# Reading a nanobody interface on a RimI-like acetylase

The target is a ribosomal protein S18 acetylase RimI-like enzyme from Pseudomonadota, possibly a single domain of it: MASPTDVRTDLSIRLANADDDDFILGLVGRFVEFELPPWRRRGECAQGIRNDIERHLAEQPPGSHIFVAENADGERVGFLHLQFVIDYFTSAQNCHISDLAVAPAFDGQGIGAALLAHAEAWARAHHCRHLTLAVFPGNTRARALYERHGFGIDVLRMAKPVR

The starting binder is a nanobody of 123 residues: QVQLQESGGGLVQAGGSLRLSCTTSGLNLDNVVLSWFRQAPGEEREFVGAIKTIGGTIDYADSVKGRFTISRDNAKNTFYLQMNSLKTEDTAVYYCAAGKPDVDLGIFRLSYWGQGTQVTVSS

Predicted structure:
């Protein structure tokens, strides 16, 4: 039987502040470090992701929250960007994981799972009906993490080149 | 520019009723979600309810179901929150919000927010 909690006592997860901006933006490459569909340019995807994160860091829109994880040594090891959204079909409030990244030096230490547990606790505390995300198909490590934590495919977004 | 403006807040006795209005300008209401949130002192904003303009699908937070009703009047670019059977725990600043669809993610993003209107429910 799996443990009822994934909360780690050796990690501190806190709201980001302005001193964290360079750390957060330094991790943008993590969102494109895997096989992308052949029509996607890695640089364009990274720049789009960076622009969106920069806007949220600068404007701090209501319902948008960025968290930073720190280890016992005070090192920043990852971040999590959550947004409250309204479900297109039901009008229910959901919590959307816009970004979840672990610093490469700390891969394989359960930090992604801890950030995901935080996201679920945050969503529950705010009475969200679902925790949602989107993930590139080639990001097999993230997909495995999400599947282990109960995520299933909701809607597939598909594309083909036009000749 | 898109603007949302709440009105109708005030002081009301427990058990009473109050109707809040949110007037929108600069926003095409053909395919959006319109939503109410509230924030008590020292707390994060709490979802109250939302209505889609297409089809009229509505959801409410469990804490207000049966007491609060969302409705809209497209002719006036206005939507409403009718609050009945008010309780002291309903005391909060109430915000209206609106969002356009992101069909790729199956969501509406709440990009537009009002400034809030105070509702105080006294015992």
């Amino acid at each position: 039987m799996a443990s009822p909690t994934d909360v780690r006592t050796d990690l501190s997860i806190r709201l980001a502040n302005a001193d964290d901006d360079d750390f957060i933006l330094g991790l943008v490459g993590r969102f494109v470090e895997f096989e992308l569909p052949p029509w996607r340019r890695r640089g364009e995807c990274a720049q789009g992701i960076r622009n969106d994160i920069e806007r949220h860091l600068a404007e701090q829109p209501p319902g948008s929250h960025i968290f930073v994880a720190e280890n016992a040594d005070g090192e920043r090891v990852g971040f999590l960007h959550l947004q409250f959204v309204i479900d297109y079909f039901t009008s229910a409030q959901n919590c959307h994981i816009s970004d979840l990244a672990v610093a490469p030096a700390f891969d394989g230490q359960g930090i992604g799972a801890a950030l995901l547990a935080h996201a679920e606790a945050w969503a529950r505390a705010h009475h969200c009906r679902h925790l949602t995300l989107a993930v590139f198909p080639g990001n097999t490590r993230a997909r495995a993490l999400y599947e282990r934590h109960g995520f299933g495919i909701d809607v597939l977004r598909m594309a083909k080149p036009v000749r | 520019q898109v603007q949302l403006q709440e009105s109708g807040g005030g002081l009301v006795q427990a058990g009473g009723s109050l109707r809040l209005s949110c007037t929108t300008s600069g926003l095409n209401l053909d395919n959006v979600v319109l939503s109410w949130f509230r924030q008590a002192p020292g707390e994060e904003r709490e979802f109250v309810g939302a209505i889609k303009t297409i089809g009229g699908t509505i959801d409410y937070a469990d804490s207000v179901k049966g007491r609060f009703t969302i409705s809209r009047d497209n002719a006036k670019n206005t939507f409403y929150l009718q609050m009945n059977s008010l309780k002291t725990e309903d005391t909060a600043v109430y915000y209206c919000a609106a969002g356009k669809p992101d069909v790729d993610l199956g969501i509406f993003r709440l990009s537009y927010w009002g400034q809030g209107t105070q509702v105080t429910v006294s015992s």

Numbering runs sequentially along each chain, not by an antibody scheme. All structures and binding changes here are computed, and none is measured in the lab.

The site centres on target residues 85 to 93, two stretches of strand joined by a loop that carries Tyr88, Phe89 and Thr90. The binder's CDR3 forms backbone hydrogen bonds with target Ile86 and Tyr88, while CDR2 lies against Tyr88 and Thr90 to Ala92. Two salt bridges join binder Asp59 to target Arg129 and binder Asp104 to target Arg157. Framework residues reach target Pro62, His65 and His126.

Each trial changes the binder and is compared with the template, the best design so far.

## 1. p.Val103Ala

The p.Val103Ala variant shows no predicted gain or loss. This CDR3 valine rests against target Tyr88, and the smaller alanine still does, so the two extra methyl groups seem to add little. The template keeps valine.

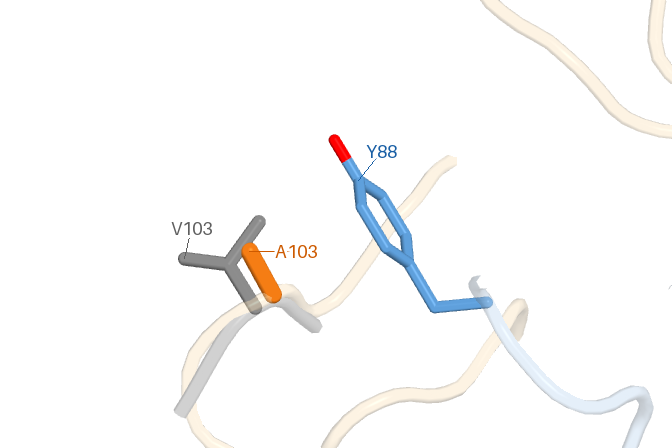
The p.Val103Ala change beside target Tyr88, with the old side chain gray, the new one orange and target residues blue, as in all close-ups. In every panel, a dashed line is a polar contact in that particular model; the text follows the consensus of the predictions, so the two can differ.

## 2. p.Ala50Asn

With p.Ala50Asn on the binder, predicted binding goes down. Ala50 in CDR2 only grazes target Ile86 and Ser91, and the variant cannot be placed reliably on the target. A larger, polar amide may fit poorly beside the hydrophobic isoleucine. Alanine stays.

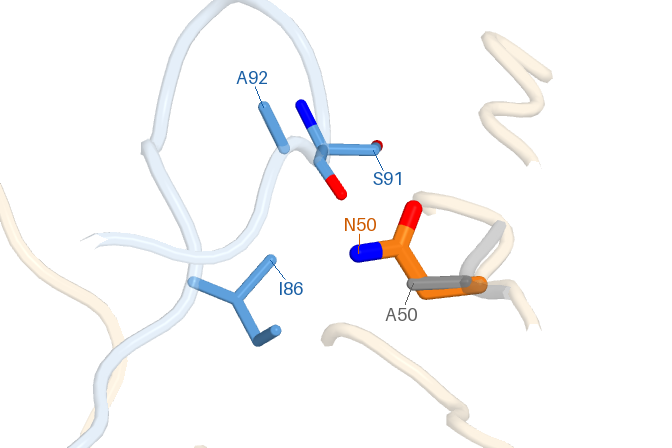
The p.Ala50Asn variant laid onto the template's pose, near target Ile86, Ser91 and Ala92.

## 3. p.Phe108Lys

The modelled outcome of p.Phe108Lys is a loss. Phe108 in CDR3 makes a backbone hydrogen bond with target Ile86 and packs against Ile86 and Tyr88. With lysine, no dependable binding arrangement emerges, plausibly because a flexible, charged chain cannot replace a ring on this hydrophobic patch. The change is dropped.

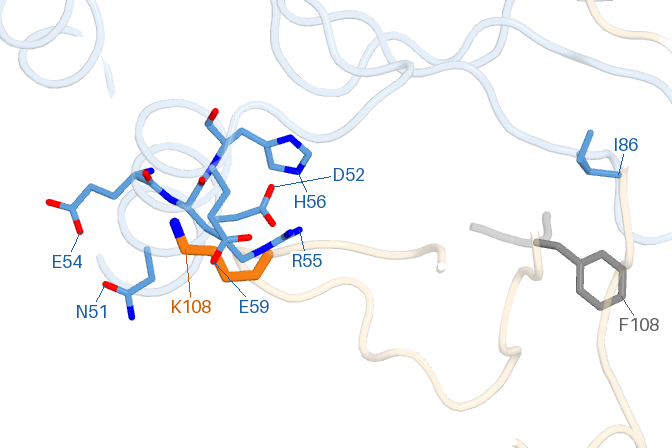
The p.Phe108Lys variant laid onto the template's pose, with target residues including Arg55, His56, Glu59 and Ile86.

## 4. p.Asp59Tyr and p.Phe108Tyr

The variant with p.Asp59Tyr and p.Phe108Tyr is predicted to bind about as well as the template. In CDR2, Tyr59 keeps the packing on target Ser91 and Ala92 but gives up the salt bridge to Arg129. Binder Lys65 also no longer sits close to that arginine, a like charge. Tyr108 retains the phenylalanine's contacts. Both changes may be harmless, or their effects may cancel. Neither is kept.

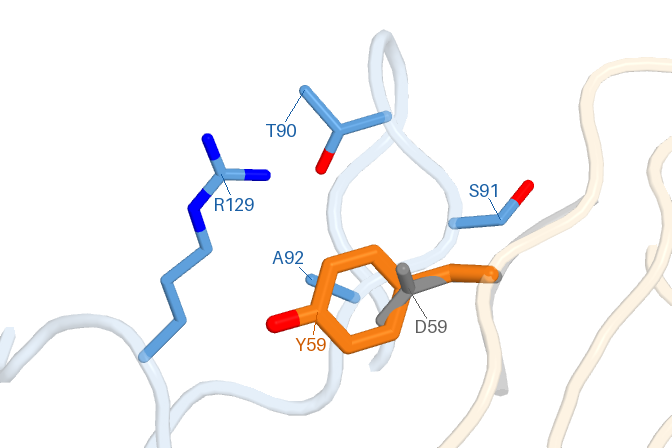
The p.Asp59Tyr change among target Thr90, Ser91, Ala92 and Arg129.

## 5. p.Ser35Arg and p.Leu105Pro

With p.Ser35Arg and p.Leu105Pro, computed binding falls. Ser35 in CDR1 has no stable target contact, Leu105 in CDR3 just brushes target Ala134, and the variant's placement is uncertain, so contacts explain little. Arginine could crowd the binder's own structure, or proline could distort CDR3. Both are discarded.

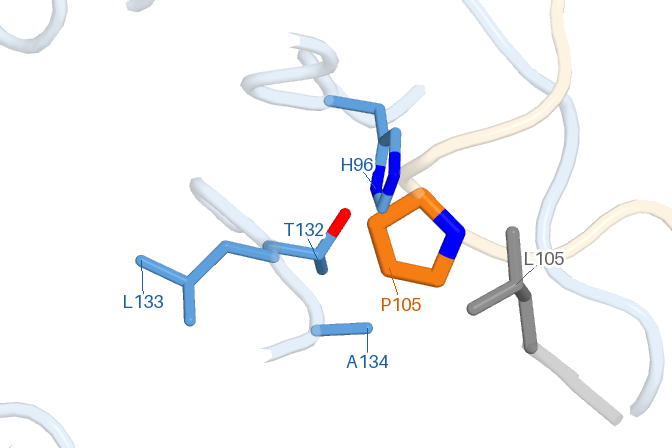
The p.Leu105Pro change laid onto the template's pose, near target His96, Thr132, Leu133 and Ala134.

## 6. p.Thr57Asn

The p.Thr57Asn change is expected to weaken engagement of the target. Thr57 in CDR2 packs against target Thr90 and uses its backbone to hydrogen bond with Ser91. The asparagine variant has no trustworthy pose. Threonine's compact shape, branched at the beta carbon, may matter here, and it stays.

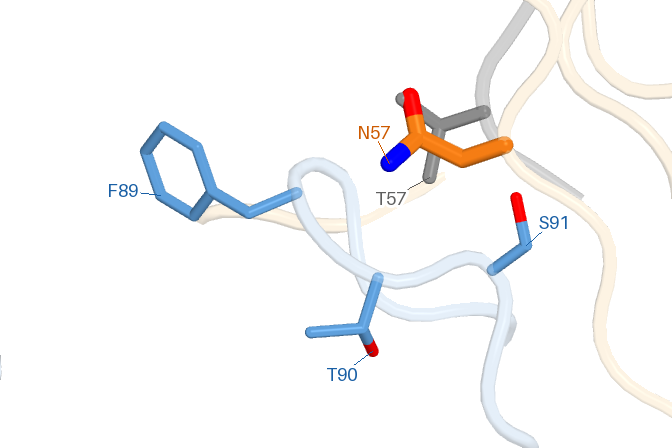
The p.Thr57Asn change beside target Phe89, Thr90 and Ser91.

## 7. p.Gly106Lys

The p.Gly106Lys variant is a keeper, predicted to bind the target better. Gly106 in CDR3 offers only a backbone hydrogen bond with target Tyr88. Lysine preserves that bond and adds packing on Tyr88 and Phe89, while binder Ala50 now settles against target Ile86. The gain probably comes from lysine's long hydrocarbon stem lying along the rings, since no salt bridge appears. This variant becomes the template.

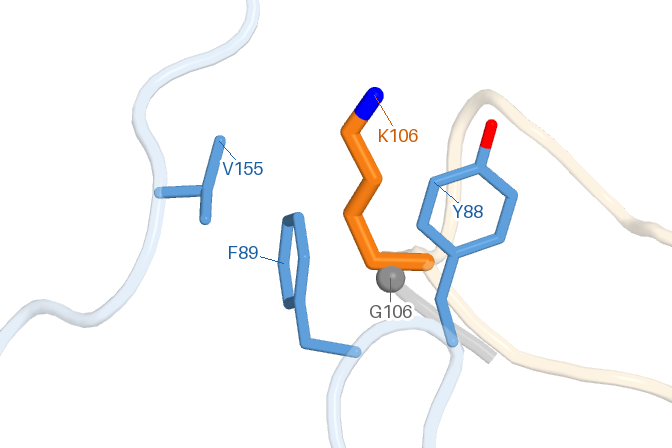
The p.Gly106Lys change with target Tyr88, Phe89 and Val155.

## 8. p.Asp59Trp

With p.Asp59Trp, predicted binding is flat. Tryptophan still packs on target Ser91 and Ala92, and it lies against Arg129 where aspartate forms a salt bridge. Together with trial 4, this suggests that the charge pair is replaceable, at least by an aromatic residue. The template keeps aspartate.

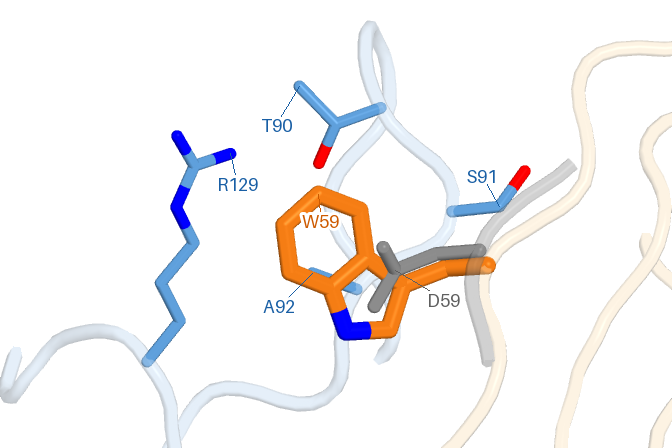
The p.Asp59Trp change among target Thr90, Ser91, Ala92 and Arg129.

## 9. p.Lys52Leu and p.Thr57Tyr

The computed outcome of p.Lys52Leu with p.Thr57Tyr is a large loss. Lys52 in CDR2 packs on target Tyr88 and hydrogen bonds to its backbone, which a leucine side chain cannot do. Tyrosine is also much bulkier than the threonine that sits against target Thr90. The variant finds no convincing position, and either change could be responsible. Neither is carried forward.

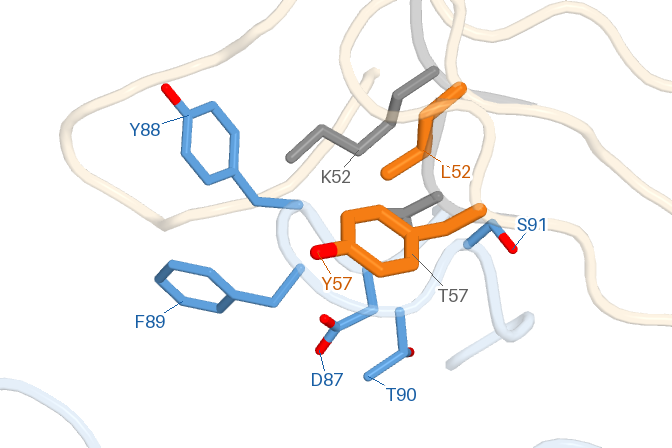
The p.Lys52Leu and p.Thr57Tyr changes along target Asp87 to Ser91.

## 10. p.Lys52Leu and p.Asp59Gln

The variant with p.Lys52Leu and p.Asp59Gln is predicted to bind worse. Leu52 loses both interactions with target Tyr88 and touches Ser91 instead. Gln59 stays on target Ser91 and Ala92 without the Arg129 salt bridge, and binder Ala50 loses its packing on target Ile86. Because position 59 tolerates other replacements, suspicion falls on the missing lysine, although no trial isolates it. Both changes are dropped.

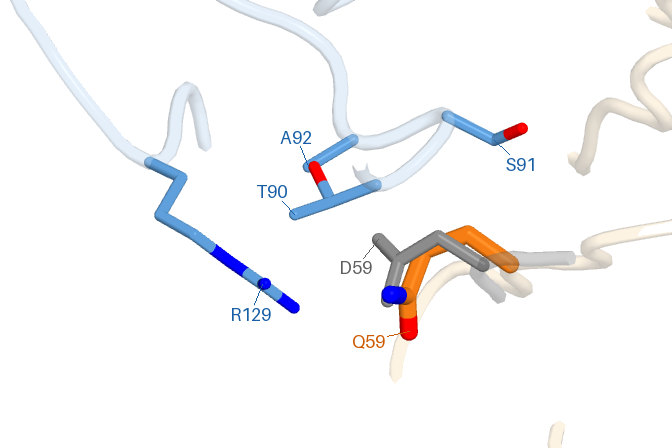
The p.Asp59Gln change among target Thr90, Ser91, Ala92 and Arg129.

## 11. p.Ile107Leu

With p.Ile107Leu on the binder, modelled binding goes up. Isoleucine at this CDR3 position packs on target Val85, whereas leucine reaches both Val85 and His96. The two residues are isomers, so the benefit probably lies in shape: leucine branches one carbon farther from the backbone. Leu107 joins Lys106 in the template.

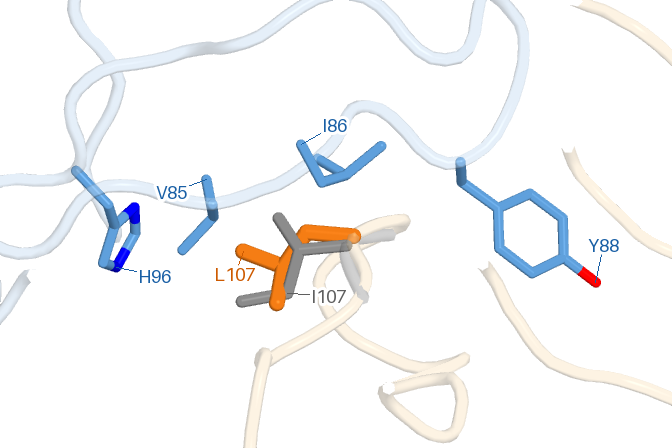
The p.Ile107Leu change with target Val85, Ile86, Tyr88 and His96.

## 12. p.Asp59Glu and p.Phe108Leu

Together, p.Asp59Glu and p.Phe108Leu bring a large predicted loss, and the variant cannot be positioned with confidence. Glutamate keeps the charge that pairs with target Arg129 but is longer. Leucine remains hydrophobic but removes the ring that lies against target Tyr88. The results with lysine and tyrosine at 108 make the lost ring the likelier cause, though glutamate is not cleared. The template is unchanged.

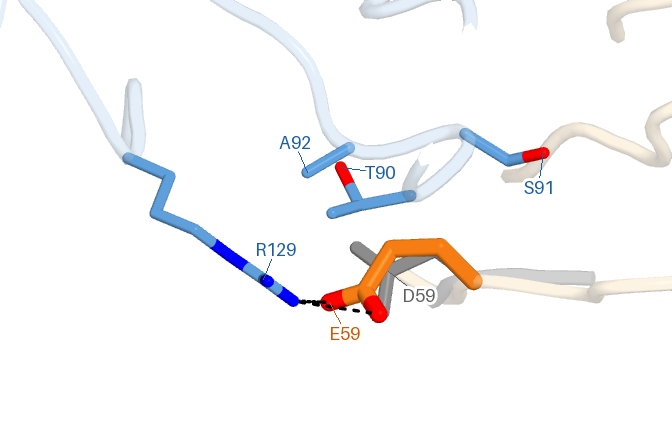
The p.Asp59Glu change among target Thr90, Ser91, Ala92 and Arg129.

## 13. p.Arg109Tyr and p.Ser111Asp

The variant with p.Arg109Tyr and p.Ser111Asp is predicted to bind the target better. In CDR3, Arg109 hardly reaches target Gln83, while tyrosine packs on both Gln83 and Val85. Ser111 has no lasting contact, and aspartate lightly touches target Arg55. The ring's added packing and a more negative charge near that arginine could each help, and this trial cannot separate them. Both changes enter the template.

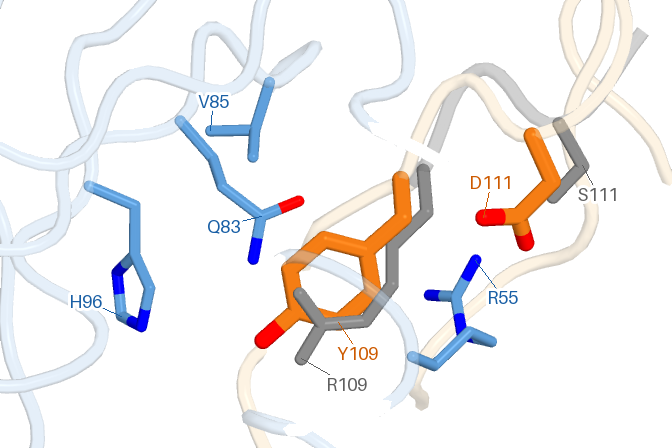
The p.Arg109Tyr and p.Ser111Asp changes with target Arg55, Gln83, Val85 and His96.

## 14. p.Thr57Val

With p.Thr57Val, computed binding stays level. Valine has nearly the shape of threonine and keeps both the packing on target Thr90 and the backbone hydrogen bond to Ser91. Set beside the asparagine result, this suggests that shape matters more here than the hydroxyl group. Threonine is retained.

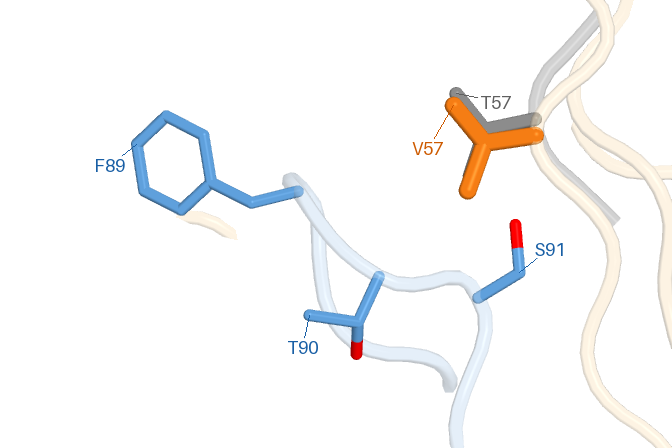
The p.Thr57Val change beside target Phe89, Thr90 and Ser91.

## 15. p.Asp111Pro

The modelled outcome of p.Asp111Pro is weaker engagement. The faint contact with target Arg55 disappears, as does the proximity of binder Lys65 to target Arg129. These small shifts hardly explain the loss. Proline may strain the CDR3 backbone, or the negative charge may be missed. Aspartate stays.

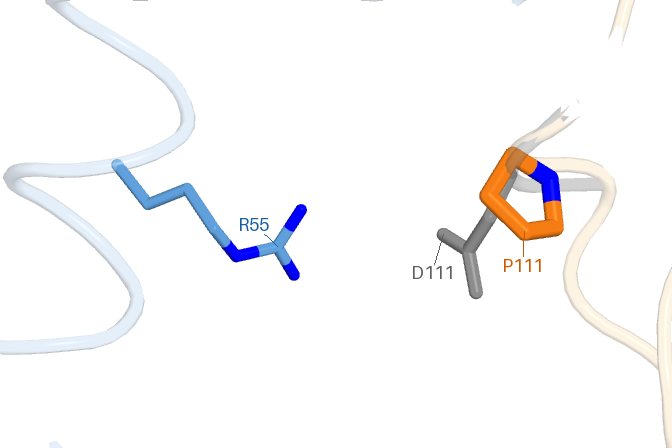
The p.Asp111Pro change near target Arg55.

## The resulting design

The best design is the template from trial 13, carrying p.Gly106Lys, p.Ile107Leu, p.Arg109Tyr and p.Ser111Asp, all in CDR3. It is predicted to bind far better than the starting nanobody, although confidence in its modelled interface is only moderate.

Its sequence is: QVQLQESGGGLVQAGGSLRLSCTTSGLNLDNVVLSWFRQAPGEEREFVGAIKTIGGTIDYADSVKGRFTISRDNAKNTFYLQMNSLKTEDTAVYYCAAGKPDVDLKLFYLDYWGQGTQVTVSS

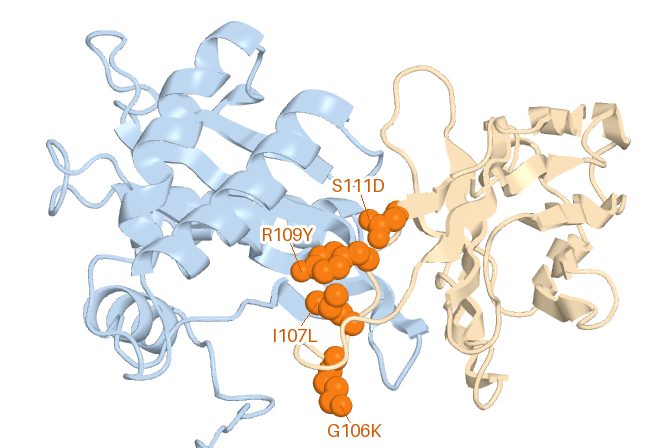
The whole final complex, with the target pale blue, the binder pale orange and the side chains that differ from the start as orange spheres.

## What this target wants from a binder

The predictions favor a binder that keeps its backbone hydrogen bonds to target Ile86, Tyr88 and Ser91 and builds side-chain packing around them. In CDR3, that means a long side chain such as lysine at 106 against target Tyr88 and Phe89, leucine at 107 against Val85 and His96, and an aromatic ring at 108 over Ile86 and Tyr88. Tyrosine at 109, on target Gln83 and Val85, is favored as a pair with aspartate at 111.

In CDR2, the predictions favor a small residue at 50, a compact beta-branched one at 57 and probably lysine at 52 for its bond to the target Tyr88 backbone. Binder positions 59 and 103 have some latitude. The binder's Asp104 salt bridge and framework contacts are present at both start and finish, but their importance is untested.

The changes to avoid are asparagine at 50 or 57, lysine at 108 and proline at 111. Leucine at 52 or 108, tyrosine at 57, arginine at 35 and proline at 105 also deserve caution, though each is predicted to weaken binding only in combination with another change and is never tried alone.